# Recognizing a mixed polar and nonpolar surface on ThiS

The target, thiamine biosynthesis protein ThiS from Aliidiomarina, presents nonpolar side chains, acidic loops and a glycine-rich tail within one site. An antibody Fv must accommodate all three, while compensating for the water it strips from polar groups.

Target sequence: MFIYINQHAIACGSDDTLAKVIRAYCDDHQLHFDEVAVAHNDSLMPRSQWAHQRVVAEQRFSLFSAVAGG

Starting Fv: VH: QVQLVQSGGGVVQPGRSLKLSCLASGYSVSKAIMNWVKQRPGRGLEWIGRIGSSDGRTHYNQDFKDRFTISRDKSKNTLYLQMNSLRPEDTAVYYCARLDDFSFEDWGQGTLVTVSS VL: DIQMTQSPSTLSASVGDRVTITCKASENSEFKFSWYQQKPGKAPKLLIYGAKNLQTGVPSRFSGSGSGTDFTLTISSLQPDDFATYYCGQAGERSFTFGQGTKVEVK

Predicted structure:
Amino acid sequence: MFIYINQHAIACGSDDTLAKVIRAYCDDHQLHFDEVAVAHNDSLMPRSQWAHQRVVAEQRFSLFSAVAGG
Amino acid sequence: QVQLVQSGGGVVQPGRSLKLSCLASGYSVSKAIMNWVKQRPGRGLEWIGRIGSSDGRTHYNQDFKDRFTISRDKSKNTLYLQMNSLRPEDTAVYYCARLDDFSFEDWGQGTLVTVSS
Amino acid sequence: DIQMTQSPSTLSASVGDRVTITCKASENSEFKFSWYQQKPGKAPKLLIYGAKNLQTGVPSRFSGSGSGTDFTLTISSLQPDDFATYYCGQAGERSFTFGQGTKVEVK
């Protein structure tokens, strides 16, 4: 199944956590997992919930860097 | 659960230096964006600067960047603030804080620094 | 650089009052915007993150709202524990800025 981060489709399994998908996105885009924030439906998803939340097919997330790159 | 325990404050004379410590537990200082915040007696909060999680890059409020240096020691899980050429207006409580989700979720208890003759 | 204008500087209120504190940011900041409570001799405590999200353990009488550059903290029914100083804050690209603070004191 697929979910979307910043319009990029991410292949994932039905049991994957949000944390796993975010980490994969960061690795693919040369971002640091520890320095990003994520929003869903115009609301921040707190980092403390990422490991406990399973992704749902076709979910769309926005990801922001907390520290701008050079 | 993240906990930040601060130490290293005290009374110092103008022109001297002081190094503040912030010991983290429940979390690695190298996996968080760590910050220092100043609060003068009876005044508001003033951001000093930060150190990035992965690359250790620092960014400072212009008012502090010439005299203050932020560093960390991964083996001791400790954040530091080196304060040089101290002035009476540096008399304040200094907080360390972890930035997450664009917000300061966890704060140290604060360290009082008094700069007086 | 982000500039924050917080108002009022001081607010006198009674238990049970609806209290409203505002901050204006110089830049659109919705997800980077937060509210803090501080009592004398204590470290600040995060109340609201992402402009409108209630931090875990914060009473539901606190709420945040706003869009663009205008943000509001509301206490729907002020309690004795709510007399404190409140700060807004905004993360910048390589910085962070606090508002000047609002002291909420007993009327």

All structures and binding effects described here are computed, not measured. Numbering is sequential along each chain. Binder residues carry the prefix VH or VL, and unprefixed residues belong to the target.

## The surface around L44

Trial 1 makes VL G50M, at a glycine that only grazes L44. Introducing it is predicted to lower binding sharply against the reference, the best design so far, which here is the starting Fv. No reliable pose emerges. There may be too little room for a long side chain.

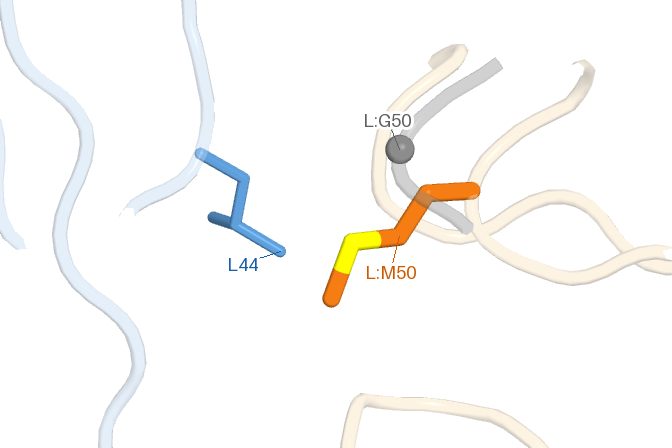
VL G50M beside L44, with the old residue in gray, the new in orange and the target in blue. Dashes in these pictures mark polar contacts in a single prediction; a bond that most other predictions lack is treated as absent in the text.

Trial 2, VL F31K, replaces a ring that rests against A39, D42, S43, L44 and F64. Predicted binding drops steeply, and the variant cannot be placed with confidence. Lysine probably covers this largely nonpolar patch poorly, even with an acid nearby.

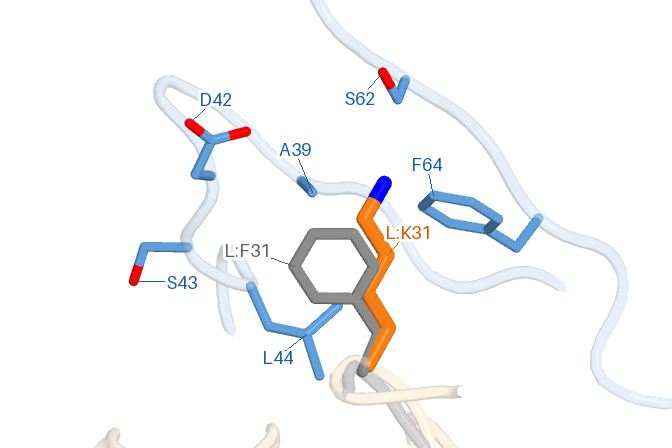
VL F31K laid onto the earlier pose, with A39, D42, S43, L44 and F64.

Trial 3 combines VH K31R, VH G52P, VH F102P and VL F31R. VH K31 contacts D34, VH G52 brushes E35, VH F102 covers A37, F64, S65 and A66, and VL F31 occupies the adjoining patch. The variant is expected to fall far short of the reference, and its pose is uncertain. Losing both rings is a plausible cause, although no substitution is isolated.

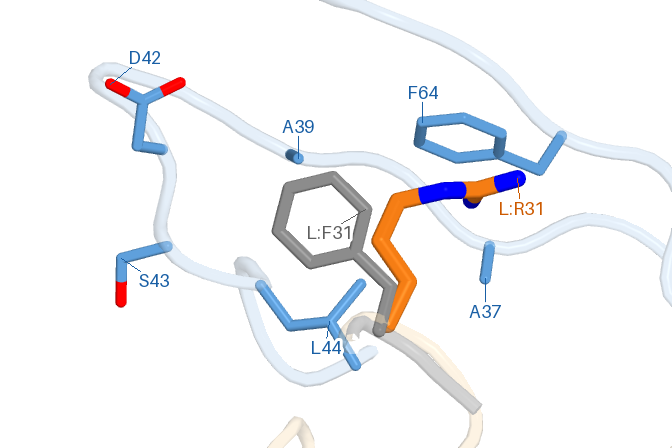
VL F31R laid onto the earlier pose, near A39, D42, L44 and F64.

Trial 4, VL Y49D, changes a framework tyrosine lying on L44 and P46. The binding outlook is likely to be strongly negative. No dependable pose is found, but a short, charged aspartate seems a poor partner for two hydrocarbon side chains.

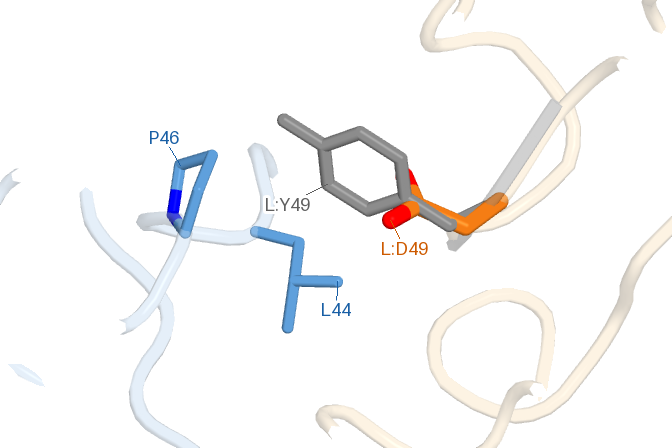
VL Y49D beside L44 and P46.

Trial 5 pairs VH H59N with VH D101S. The histidine skims V67, while the aspartate contacts P46 and hydrogen-bonds to the R47 backbone. Introducing the pair is predicted to lower binding. VH N59 has no stable contact, VH S101 only brushes A37, L44, M45 and P46, and VL K52 stops packing against S43. The missing backbone bond may be responsible, though the substitutions are not separated.

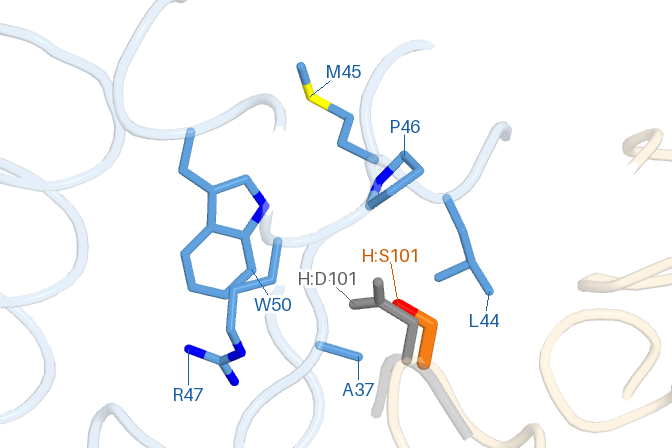
VH D101S among A37, L44, M45, P46 and R47.

## The E35 loop, the central patch and the tail

Trial 6 makes VH G52L, VH S53V, VL E30I and VL A91L. VH G52 lightly touches E35, VH S53 hydrogen-bonds to it through backbone and side chain, and neither VL residue has a steady contact. Modelled binding stays about level, so the reference is kept.

VH V53 lets go of E35 and VL I30 remains free, but VH L52 meets E35 and V67, and VL L91 meets A66. VH R57 gains a salt bridge to E35 and VH H59 settles on V67, while packing lapses between VH I33 and V67, VH S54 and H32, and VH D100 and R47. Gains and losses may cancel.

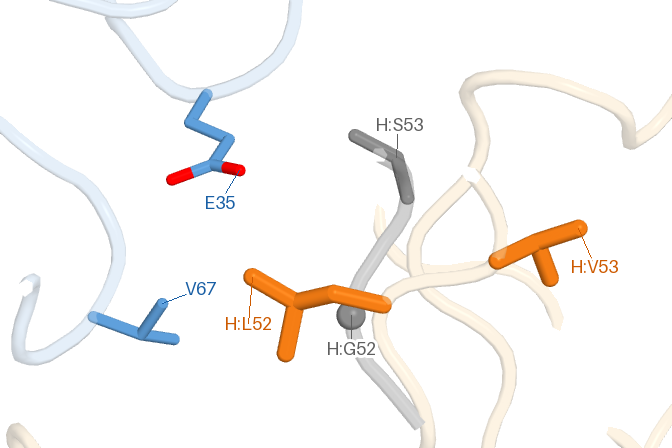
VH S53V and VH G52L near E35 and V67, with the old binder laid onto the new pose.

Trial 7 combines VH S53R, VH F102M, VL F31D and VL G50F, replacing the serine at E35, both rings on F64 and the glycine beside L44. Given these substitutions, the variant is expected to trail the reference by a wide margin. It has no trustworthy pose. Lost aromatic packing, lost hydrogen bonds and crowding could each contribute.

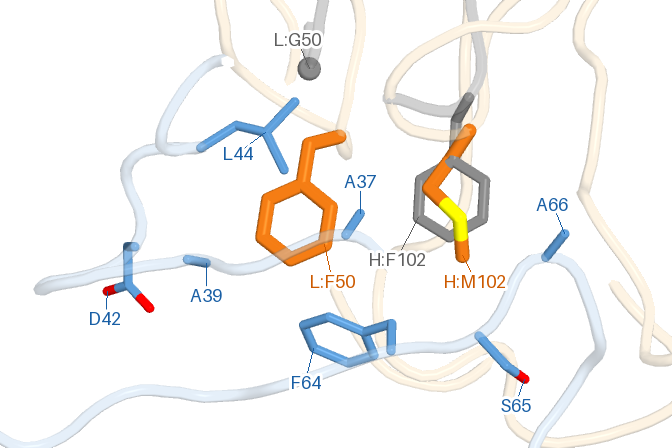
VH F102M and VL G50F, with A37, L44, F64, S65 and A66.

Trial 8, VH D55I, removes a negative charge close to E35. The binding outlook is likely neutral, and the substitution is not adopted. VH I55 rests on H32 and VH R57 reaches G69, but VH F102 loses S65 and VL E93 loses its packing on A68. These losses may offset any relief of repulsion.

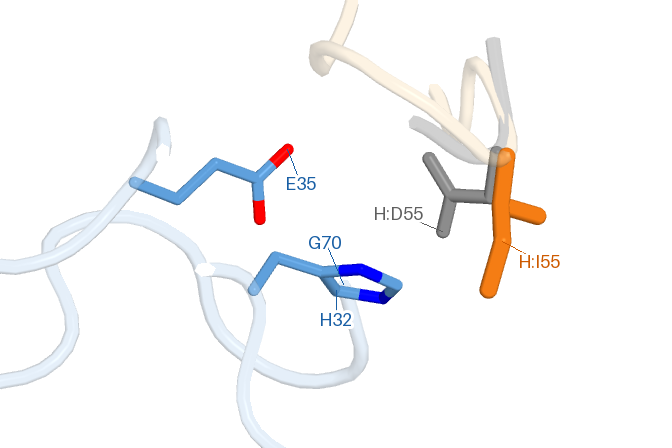
VH D55I with H32, E35 and G70.

Trial 9, VL R94K, replaces an arginine hydrogen-bonded to the G69 backbone. Introducing lysine is predicted to leave binding intact, and the reference stands. VL K94 finds no lasting partner, and VH I33 loses V67. The bond to the presumably mobile tail appears to be worth little.

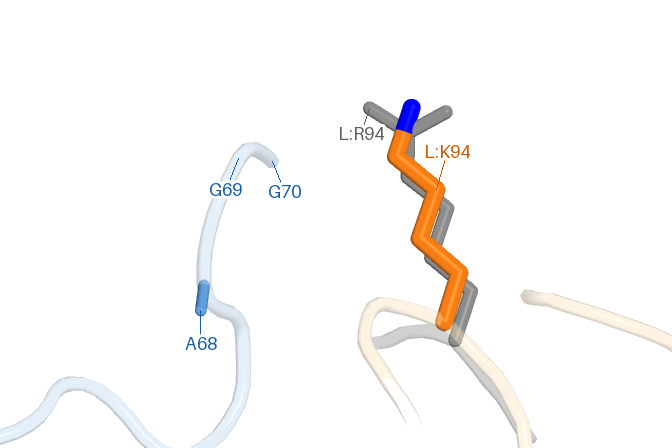
VL R94K beside A68, G69 and G70.

Trial 10 joins VH S53V and VL R94I, at residues bonded to E35 and G69 respectively. Computed binding drops, and the pose is unresolved. Because the G69 bond seems dispensable, suspicion falls on the lost serine hydroxyl, here without the possible compensation of trial 6. A cost from VL I94 cannot be excluded.

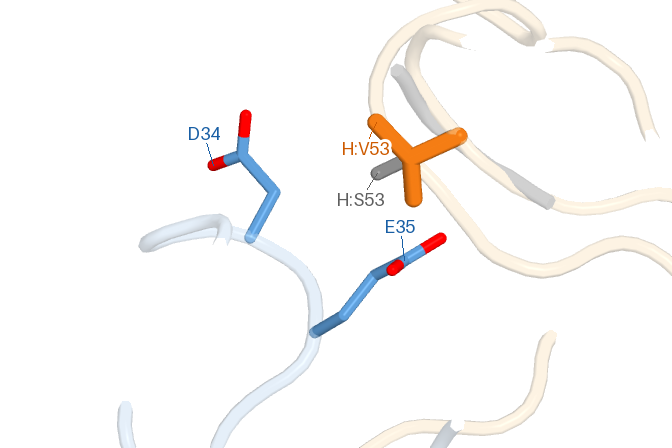
VH S53V near D34 and E35.

Trial 11 changes that E35-bonded serine alone, with VH S53W. The variant is expected to bind far more weakly than the reference, and no convincing pose results. Tryptophan probably both forfeits the hydroxyl bond and crowds the loop.

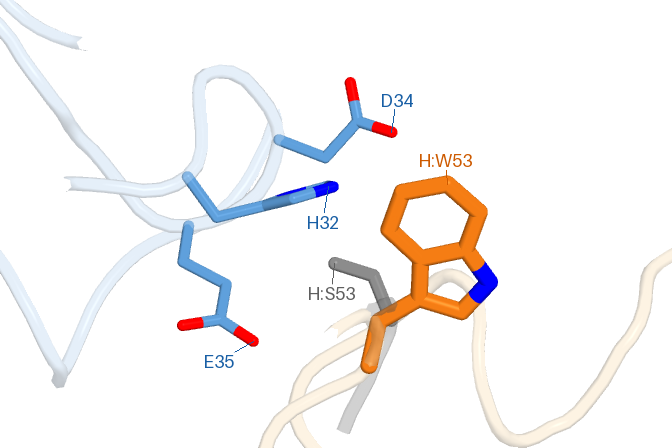
VH S53W with H32, D34 and E35.

## The rim at H32, D42 and R47

Trial 12 combines VH S54K with VH D55I. The serine touches and hydrogen-bonds to H32, and its backbone bonds to E35, near which the aspartate lies. The binding outlook is likely positive, and this variant becomes the reference.

Both new side chains lie against H32, while the serine's hydrogen bonds disappear and VH F102 loses S65. Since VH D55I alone is predicted to be neutral, the lysine appears to matter, by itself or with the isoleucine. Turning this stretch from negative to positive plausibly suits the acidic target loop, although no new salt bridge is seen.

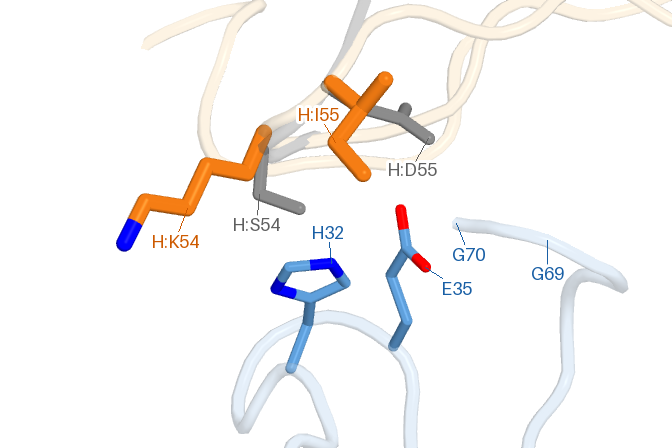
VH S54K and VH D55I with H32, E35, G69 and G70.

Trial 13, VL E30K, reverses the charge of a residue with no steady target contact. Predicted binding rises, and the substitution is carried forward. VL K30 forms a salt bridge with D42, while VH K31 loses D34. The new ion pair likely explains the gain.

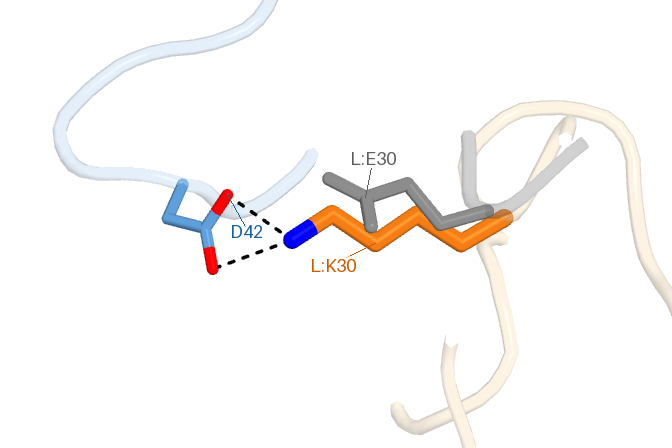
VL E30K beside D42.

Trial 14 makes VH V29I, VH D100E, VL K32R and VL F33L. Of the old residues, only VH D100 engages the target, through packing and a salt bridge with R47. The variant is expected to surpass the reference, and all four substitutions are kept.

VH E100 still lies against R47 but lacks the salt bridge. VL R32 grazes F64 and S65, and VH I29 and VL L33 make no stable contact. VH K31 regains D34, and VH I55 reaches G70. These contacts do not clearly explain the gain, and no single substitution can be credited.

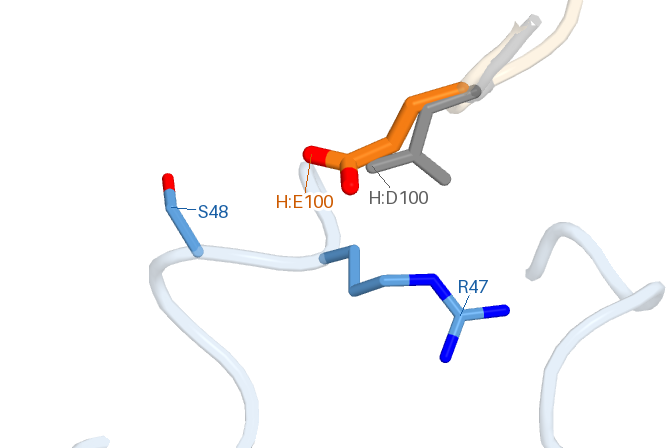
VH D100E near R47 and S48.

## The CDR3 loops

Trial 15, VL E93S, alters a residue that now packs against A68 and shares a backbone-to-backbone hydrogen bond with it. Introducing serine is predicted to leave binding essentially unchanged, and the reference stays. Both contacts survive, suggesting that neither needs the carboxylate.

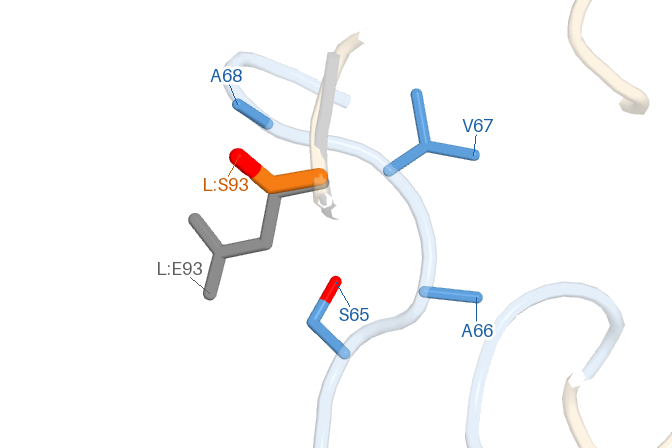
VL E93S with S65, A66, V67 and A68.

Trial 16, VH F104L, replaces a ring with no persistent target contact. Modelled binding stays level, and the substitution is set aside. The leucine likewise has no partner on the target, which may explain the tolerance, although VH F102 gains a contact with L44.

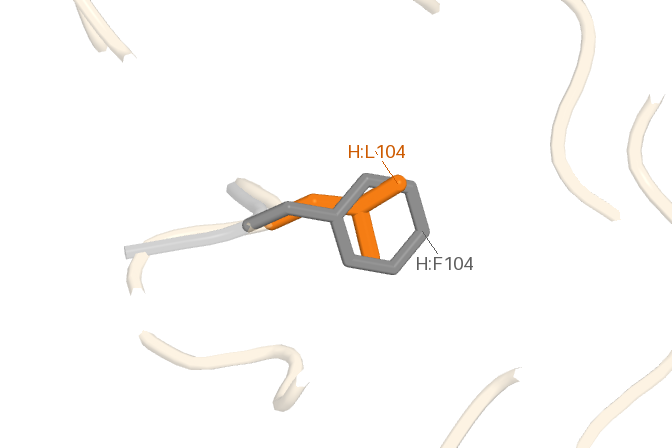
VH F104L, with no target residue close enough to draw.

## The assembled interface

The best design is that of trial 14. It carries VH V29I, VH S54K, VH D55I and VH D100E, with VL E30K, VL K32R and VL F33L. It is predicted to bind far better than the starting Fv, with moderate confidence in the modelled interface.

Final Fv: VH: QVQLVQSGGGVVQPGRSLKLSCLASGYSISKAIMNWVKQRPGRGLEWIGRIGSKIGRTHYNQDFKDRFTISRDKSKNTLYLQMNSLRPEDTAVYYCARLEDFSFEDWGQGTLVTVSS VL: DIQMTQSPSTLSASVGDRVTITCKASENSKFRLSWYQQKPGKAPKLLIYGAKNLQTGVPSRFSGSGSGTDFTLTISSLQPDDFATYYCGQAGERSFTFGQGTKVEVK

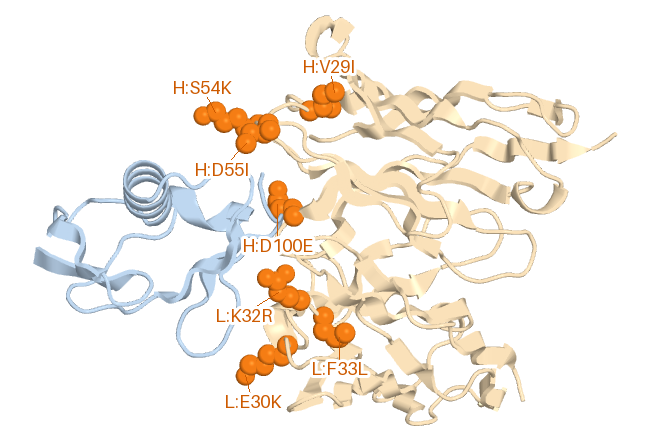
The final complex, with the target in pale blue, the binder in pale orange and side chains that differ from the start as orange spheres.

The predictions favor an aromatic center: VL F31 and VL Y49 around L44, and probably VH F102 on F64, though it is never changed alone. They also favor glycine at VL 50, a small hydrogen-bonding residue at VH 53 for E35 and, more tentatively, aspartate at VH 101 for the R47 backbone.

At the rim, they favor lysine at VL 30 opposite D42, and lysine with isoleucine at VH 54 and VH 55 against H32. VL 93, VL 94 and VH 104 each tolerate the single substitution tried. The changes to avoid are charges in place of the central rings and bulk at VL 50 or VH 53. Added positive charge is predicted to help near the acidic loops, provided the nonpolar center stays covered.